# Substitutions in an antibody Fv directed at an Alcanivorax two-component hybrid sensor and regulator

Target, possibly a single domain of the Alcanivorax protein: MQDGSLLDAELVSELQEIMGQNFQMLVESFRRDGEQRLAAMEKALKAEDKEALRRQAHSLKGSSSNLGAVRVVDVCVALELAVSNRELANVPVLLECLKQQFRQACTALQACLA

Starting Fv: VH: QVQLQESGPGLVKPSETLSLTCTVSGFPVSSAQLHWVRQAPGKGLEWLGVIGYYRVTDYNTPFTSRLTISVDTSKNQFSLKLSSVTAADTAVYYCARGVIFALDHWGQGTLVTVSS VL: EIVLTQSPDFQSVTPKEKVTITCRASQSVGNKFHWYQQKPDQSPKLLIKHASDLESGIPSRFSGSGSGTDFTLTINSLEAEDAATYYCQQGGNNKITFGQGTKLEIK

Backbone model:
């Protein structure tokens, strides 16, 4: 089963060439920061803090776009939109999807470190 | 070879929109982070914002209501629009290319004066 | 917001001296940290990227060190053309902040 486009392979390849050994540090920073942001989103959801949730989704969207984690970007966009449109019933499902896509992106990025 | 060059009017009236274009060569605008940075006379560097991969934008907080950064891939250009300018917006404006926020190539800068 | 505090603001130095400029970030930025040189009437120029990587074409007398929150730019054996303003910069949290600048003048 092909995994689809978890990563923008062309962008990831370019980053590997340009950054050299710094690419590994970029991947680890992305993983660590993303885990913290997902935890903050869960906390914000429980507290019904819509602005904190939107802010964290926006930040994860930015860092994901820098690494070509295109599926994470897409879910972050959907999550930001759900908050902005006050469609909060969708947020728990989108957050679970985001966590899954983030884990898959991290696994794919780690595999690029060969 | 990577080059960036700012263009636009050097004089803008208060309350109007400052509009600048950066023409890029040596790489496609879609393949990098594209930044605007300004420097008021005698002052330090002030980051305005970025348009990055997939057109994801981020702006410095004081500018979020007035700033728009956009890209035109057919012309290999990106642009800045800053609305409702005042004399405080007088500065040299730089465009720059970034790779994970390291700004490795800069334009030469263009002075924009906001005056009646 | 990540705030960068440079030290010193200004330094008057003699050629061939070792110069150290420090920059402290209010939060960890990992190695998303860079140094720029700006000479009068010129664009900024990237010197050091990712805390310690010397940019192509930059003399080896420049070096960077640090990680997390505390970063240092060192100029070993200062030359007259190094008179400039130096800026630290971070790129964490998907936004850029510059330090306030350190102006070096030659005695």
């Amino acid at each position: 089963m092909q995994d689809g486009s978890l990563l923008d392979a062309e962008l990831v390849s370019e980053l590997q060439e340009i950054m050299g050994q710094n690419f590994q540090m970029l991947v680890e920073s992305f993983r660590r920061d993303g885990e913290q942001r997902l935890a903050a989103m869960e906390k914000a959801l429980k507290a019904e803090d819509k602005e904190a949730l939107r802010r964290q989704a926006h930040s994860l969207k930015g860092s994901s776009s820098n690494l070509g984690a295109v599926r994470v970007v897409d879910v972050c966009v959907a999550l930001e939109l759900a908050v902005s449109n006050r469609e909060l019933a969708n947020v728990p499902v989108l957050l679970e999807c985001l966590k899954q896509q983030f884990r898959q992106a991290c696994t794919a990025l780690q595999a690029c470190l060969a | 070879q990577v080059q960036l060059q700012e263009s636009g009017p050097g004089l803008v009236k208060p309350s109007e929109t400052l509009s600048l274009t950066c023409t890029v060569s040596g790489f496609p605008v879609s393949s990098a982070q594209l930044h605007w940075v300004r420097q008021a006379p005698g002052k330090g560097l002030e980051w305005l914002g970025v348009i990055g991969y997939y057109r994801v934008t981020d702006y410095n907080t004081p500018f979020t209501s007035r700033l728009t950064i956009s890209v035109d891939t057919s012309k290999n250009q990106f642009s800045l629009k800053l609305s409702s300018v005042t004399a405080a917006d007088t500065a040299v404006y730089y465009c720059a290319r970034g790779v994970i926020f390291a700004l490795d190539h800069w334009g030469q800068g263009t002075l924009v004066t906001v005056s009646s | 917001e990540i705030v960068l505090t440079q030290s010193p603001d200004f330094q008057s130095v003699t050629p061939k001296e070792k110069v150290t400029i420090t920059c402290r970030a209010s939060q960890s930025v990992g190695n998303k940290f860079h140094w720029y040189q700006q000479k009068p009437d010129q664009s900024p120029k990237l010197l050091i990227k990712h805390a310690s990587d010397l940019e192509s074409g930059i003399p080896s007398r420049f070096s960077g060190s640090g990680s997390g929150t505390d970063f240092t730019l060192t100029i070993n054996s200062l030359e007259a053309e190094d008179a400039a303003t130096y800026y630290c910069q971070q790129g964490g949290n998907n936004k850029i902040t510059f330090g306030q600048g350190t102006k070096l003048e030659i005695k």

The site is mostly helical. The heavy chain (HC) covers a hydrophobic patch of target Leu11, Leu15, Met19 and Leu26, along with Asp8, Ser65, Asn66, Gly68 and Val70. The light chain (LC) meets a more polar surface that includes target Asn22, Arg37 and Ser59. Binder residues carry an HC or LC prefix, and numbering is sequential along each chain. All structures and binding changes are computational predictions, unconfirmed by measurement. Each round is compared with the baseline, the best design up to that point.

## 1. LC G30D

LC G30D, in CDR-L1, is predicted to be beneficial. Glycine has no stable contact with the target, whereas aspartate forms a hydrogen bond with target Ser29 and a salt bridge with Arg32. Charge complementarity plausibly explains the gain, and the substitution enters the baseline.

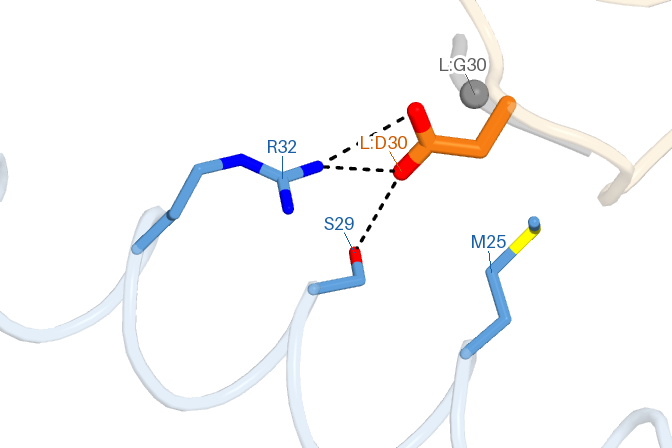
LC G30D with target Met25, Ser29 and Arg32, showing the old residue in gray, the new in orange and the target's in blue. Only one of the repeated predictions is pictured each time, with dashes for its possible hydrogen bonds; the text counts only contacts that most of the models share.

## 2. LC H50Q

In CDR-L2, LC H50Q is predicted to be deleterious. Glutamine lies against target Met19 and Asn22, as histidine does, but HC Ile100 loses contact with Met19 and LC Lys32 loses its hydrogen bond to target Ser29. The histidine ring may help seat the surrounding interface, and it is retained.

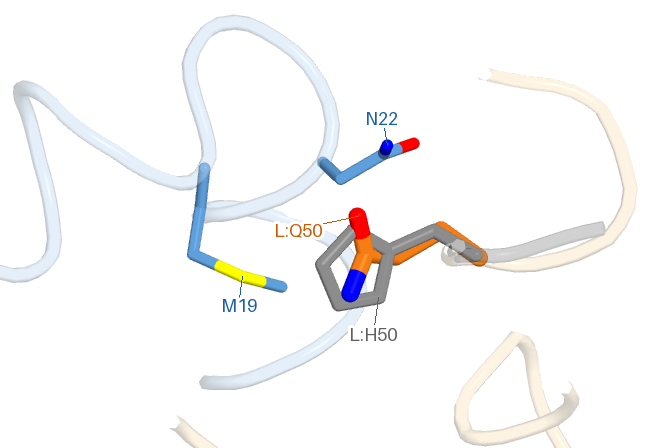
LC H50Q beside target Met19 and Asn22.

## 3. HC V56E

The prediction for HC V56E, in CDR-H2, is deleterious. Valine rests against target Lys61 and Ser65. Glutamate adds a hydrogen bond to Ser65 but gives up Lys61, despite their opposite charges. The new bond apparently does not replace compact nonpolar packing, so valine stays.

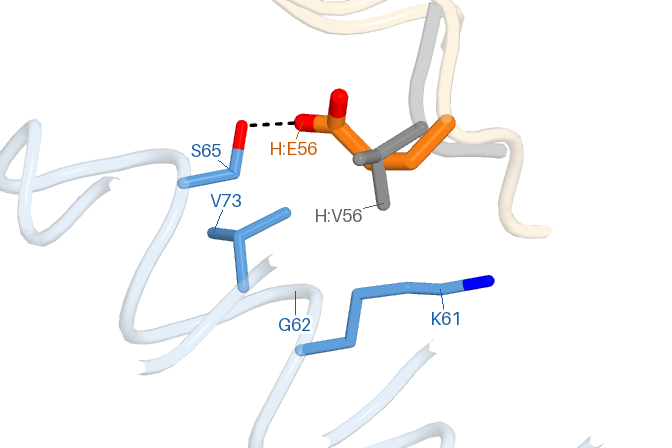
HC V56E with target Lys61, Gly62, Ser65 and Val73.

## 4. HC P28S and LC N93D

Together, HC P28S in CDR-H1 and LC N93D in CDR-L3 are predicted to be beneficial. Neither residue at HC 28 engages the target consistently. LC Asn93 only grazes target Arg37 in the baseline, while aspartate forms a salt bridge with it. Elsewhere, LC Asp30 loses its hydrogen bond to target Ser29. The salt bridge is the visible gain, but this round cannot assign credit to either substitution. Both are carried forward.

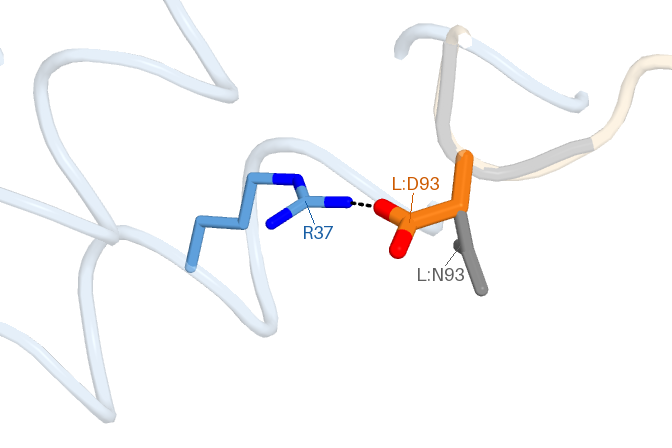
LC N93D beside target Arg37.

## 5. HC Y54T

HC Y54T, in CDR-H2, is predicted to be strongly deleterious. Tyrosine hydrogen-bonds to target Asp8 and lies across Asp8, Ser65, Gly68 and Val70. The threonine variant cannot be placed reliably, so its contacts are unknown, although such a short side chain probably cannot span this surface. The baseline is unchanged.

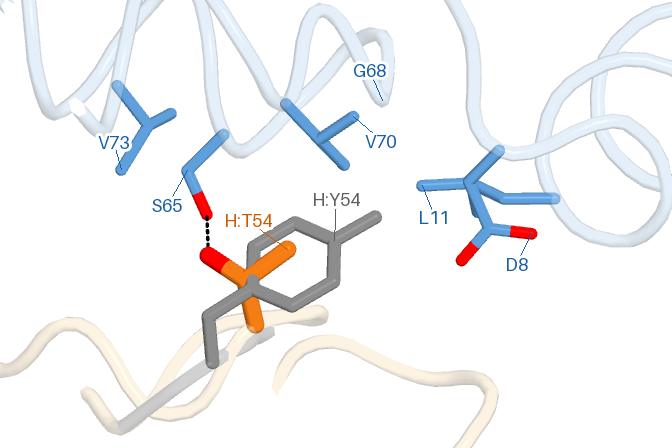
HC Y54T near target Asp8, Ser65, Gly68 and Val70.

## 6. HC T57I and HC F101I

Combining HC T57I in CDR-H2 with HC F101I in CDR-H3 is predicted to be deleterious. HC Thr57 makes a backbone hydrogen bond to target His58, and HC Phe101 sits against target Asn66; each isoleucine only brushes the corresponding partner. HC Asp58 and HC Tyr53 pick up those two target residues, respectively, while LC Asn31 loses its hydrogen bond to target Asn22. Either substitution could be responsible, and neither is kept.

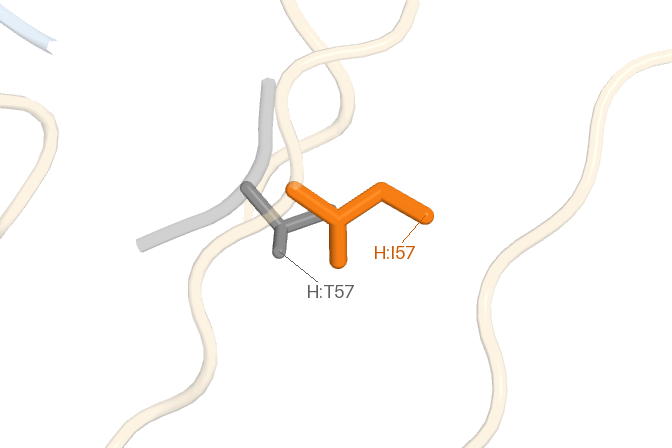
HC T57I, with no target residue near enough to be drawn.

## 7. HC V56M

A deleterious effect is predicted for HC V56M. Methionine keeps valine's contact with target Lys61 but not Ser65. HC Tyr54, HC Thr57 and HC Phe101 lose their contacts with target Gly68, His58 and Asn66, respectively, although HC Asp58 and LC Asp93 gain hydrogen bonds. Taken with the glutamate result, this suggests that long side chains fit poorly here regardless of polarity. Valine remains.

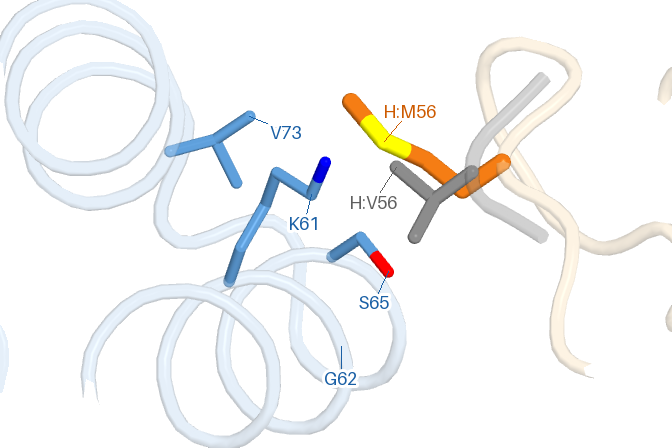
HC V56M with target Lys61, Gly62, Ser65 and Val73.

## 8. HC S31R

HC S31R, in CDR-H1, is predicted to be beneficial. Serine makes no lasting contact, but arginine forms salt bridges with target Asp8 and Glu10. The hydrogen bond to target His58 also passes from the HC Thr57 backbone to HC Asp58. Arginine's reach and positive charge likely extend the interface onto this acidic patch, and it joins the baseline.

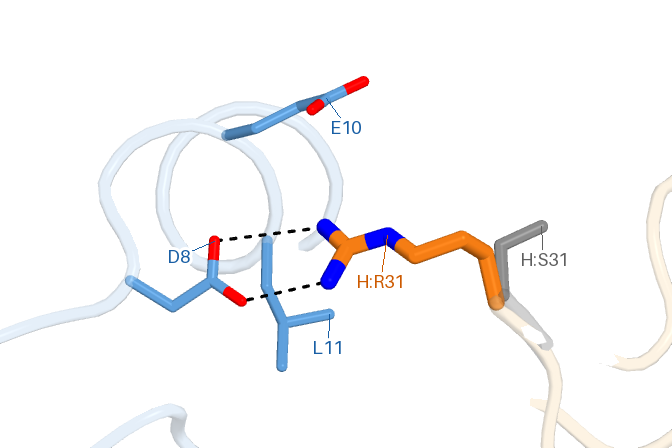
HC S31R with target Asp8, Glu10 and Leu11.

## 9. HC Y53E and HC Y54W

The CDR-H2 pair HC Y53E and HC Y54W is predicted to be strongly deleterious. HC Tyr53 covers target Leu11, whereas glutamate puts a negative charge near target Asp8. Tryptophan retains the contacts of HC Tyr54 with target Ser65 and Val70 but loses Asp8 and Gly68. LC Asn31 and LC Lys32 also lose polar contacts. Charge repulsion and the missing hydroxyl at HC 54 may both contribute, and the pair is discarded.

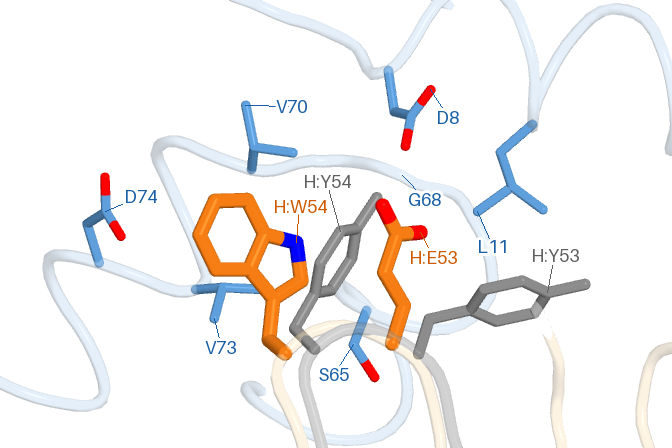
HC Y53E and HC Y54W near target Asp8, Leu11, Ser65 and Val70.

## 10. LC H50K

For LC H50K, the prediction is strongly deleterious. Lysine keeps contact with target Met19 and hydrogen-bonds to the backbone of Ile18 and Met19, but leaves Asn22. As with glutamine, HC Ile100 loses target Met19 and LC Lys32 loses target Ser29; the salt bridge from LC Asp30 to target Arg32 also disappears. Both flexible replacements seem to unsettle their surroundings, and histidine stays.

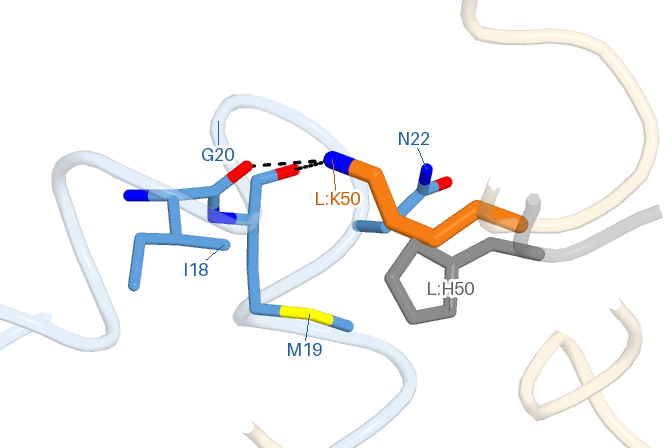
LC H50K with target Ile18, Met19, Gly20 and Asn22.

## 11. HC Y54S

HC Y54S is predicted to be highly deleterious. Serine only skims target Ser65 and Val73, forfeiting tyrosine's broad packing and its hydrogen bond to target Asp8. HC Thr57 regains its backbone bond to target His58, without making up the loss. A hydroxyl seems of little use here without a ring to position it, and tyrosine is kept.

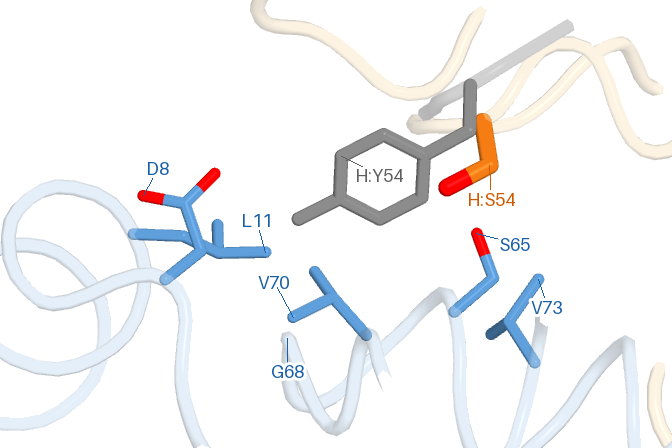
HC Y54S near target Asp8, Ser65, Val70 and Val73.

## 12. HC I100H

In CDR-H3, HC I100H is predicted to be deleterious. Isoleucine nestles among target Leu15, Met19, Leu26 and Asn66, while histidine retains only Met19 and Leu26. LC Asp93 gains a hydrogen bond to target Ser59, but LC Asn31 and LC Lys32 lose polar contacts. A flat, polar ring probably suits this hydrophobic patch less well than a branched aliphatic chain. The baseline stands.

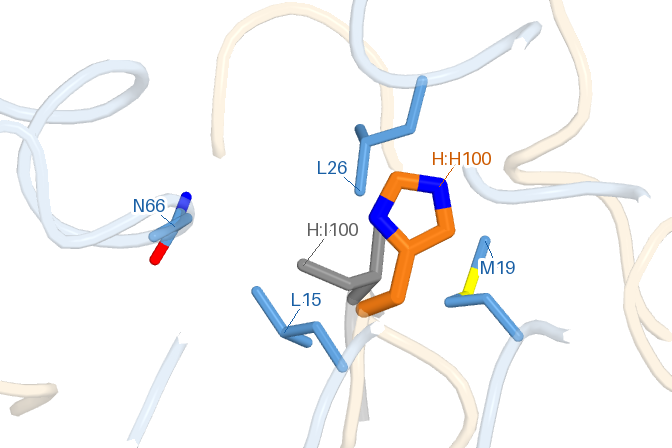
HC I100H with target Leu15, Met19, Leu26 and Asn66.

## 13. LC D30G and LC D93N

The double reversion LC D30G and LC D93N is predicted to be roughly neutral. Glycine gives up the hydrogen bond to target Ser29 and the salt bridge with Arg32, and asparagine reduces the salt bridge with target Arg37 to a marginal contact. The contacts do not explain why this costs so little. The aspartates appear dispensable as a pair in this background, which tempers the reading of rounds 1 and 4. With no predicted gain from reverting, both stay.

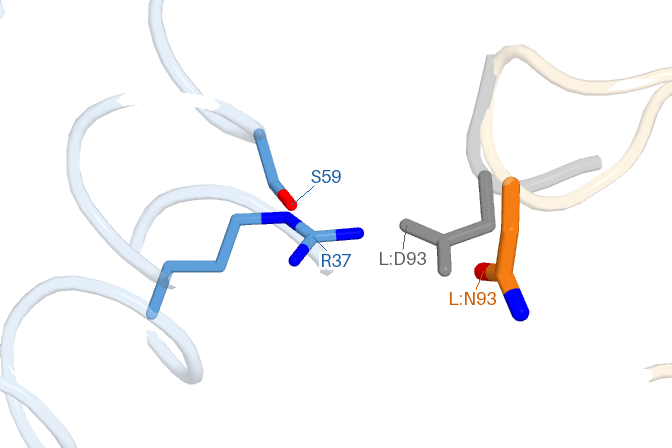
LC D93N beside target Arg37 and Ser59.

## 14. HC Y54G

A strongly deleterious effect is predicted for HC Y54G. Of tyrosine's contacts, only a faint one with target Ser65 survives. HC Val56 also loses target Ser65, and HC Phe101 loses target Asn66. New backbone hydrogen bonds from HC Tyr53 and HC Thr57 apparently cannot offset the missing side chain, and the substitution is dropped.

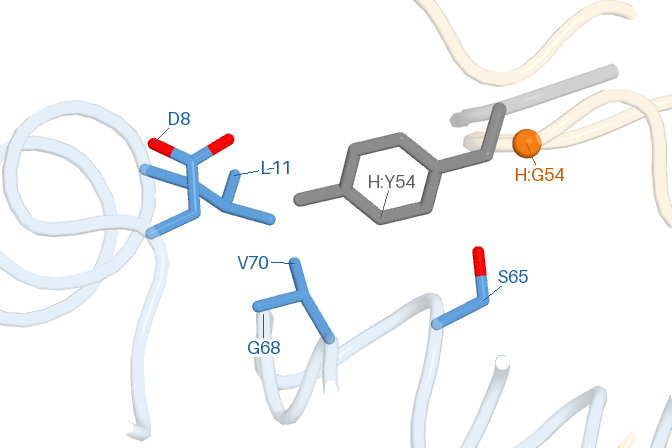
HC Y54G near target Asp8, Ser65, Gly68 and Val70.

## 15. HC R31P and HC Y54H

HC R31P with HC Y54H is predicted to be strongly deleterious. Proline removes the salt bridges with target Asp8 and Glu10. Histidine preserves the hydrogen bond to Asp8, but its packing shrinks to target Val70. HC Tyr53 gains a backbone bond to target Ser65, and HC Ile100 loses target Met19. The effects of lost charge and a smaller ring cannot be separated, and neither substitution is adopted.

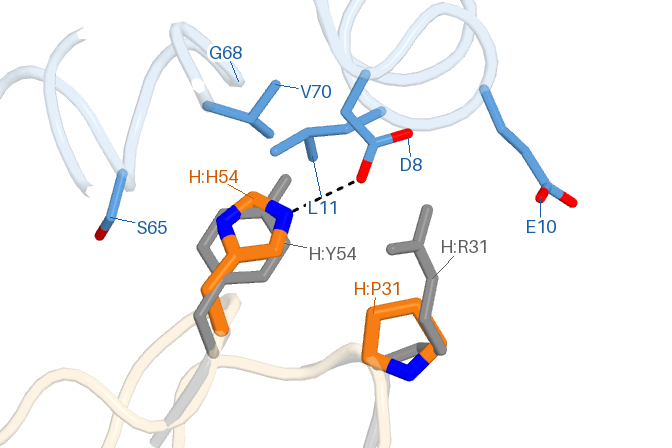
HC R31P and HC Y54H near target Asp8, Glu10, Ser65 and Val70.

## The final design and what the predictions favor

The best design is the baseline set in round 8, carrying HC P28S, HC S31R, LC G30D and LC N93D. It is predicted to bind far better than the starting Fv, and its interface is modelled with confidence.

Final Fv: VH: QVQLQESGPGLVKPSETLSLTCTVSGFSVSRAQLHWVRQAPGKGLEWLGVIGYYRVTDYNTPFTSRLTISVDTSKNQFSLKLSSVTAADTAVYYCARGVIFALDHWGQGTLVTVSS VL: EIVLTQSPDFQSVTPKEKVTITCRASQSVDNKFHWYQQKPDQSPKLLIKHASDLESGIPSRFSGSGSGTDFTLTINSLEAEDAATYYCQQGGDNKITFGQGTKLEIK

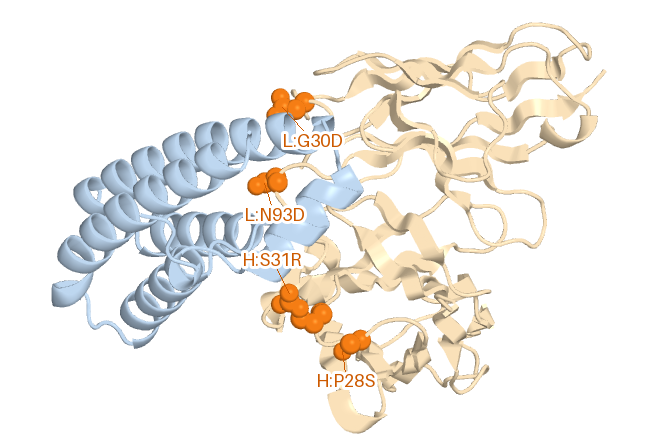
The final complex, with the target in pale blue, the binder in pale orange and side chains that differ from the start as orange spheres.

The predictions most strongly favor tyrosine at HC 54, where it both hydrogen-bonds to target Asp8 and covers Ser65, Gly68 and Val70. They also favor branched, nonpolar isoleucine at HC 100 against target Leu15, Met19 and Leu26, compact valine at HC 56, and the histidine ring at LC 50 beside target Met19 and Asn22. The aromatic HC Tyr53 and HC Phe101 are reasonable to retain, although each is tested only in combination.

Around this core, the best-supported addition is a long, positive side chain at HC 31, facing target Asp8 and Glu10. Aspartates at LC 30 and LC 93 complement target Arg32 and Arg37, but their predicted value is less certain. The predictions disfavor small residues at HC 54, long ones at HC 56, flexible polar ones at LC 50, a polar ring at HC 100 and, tentatively, negative charge near target Asp8. They do not favor gaining a hydrogen bond at the expense of established packing.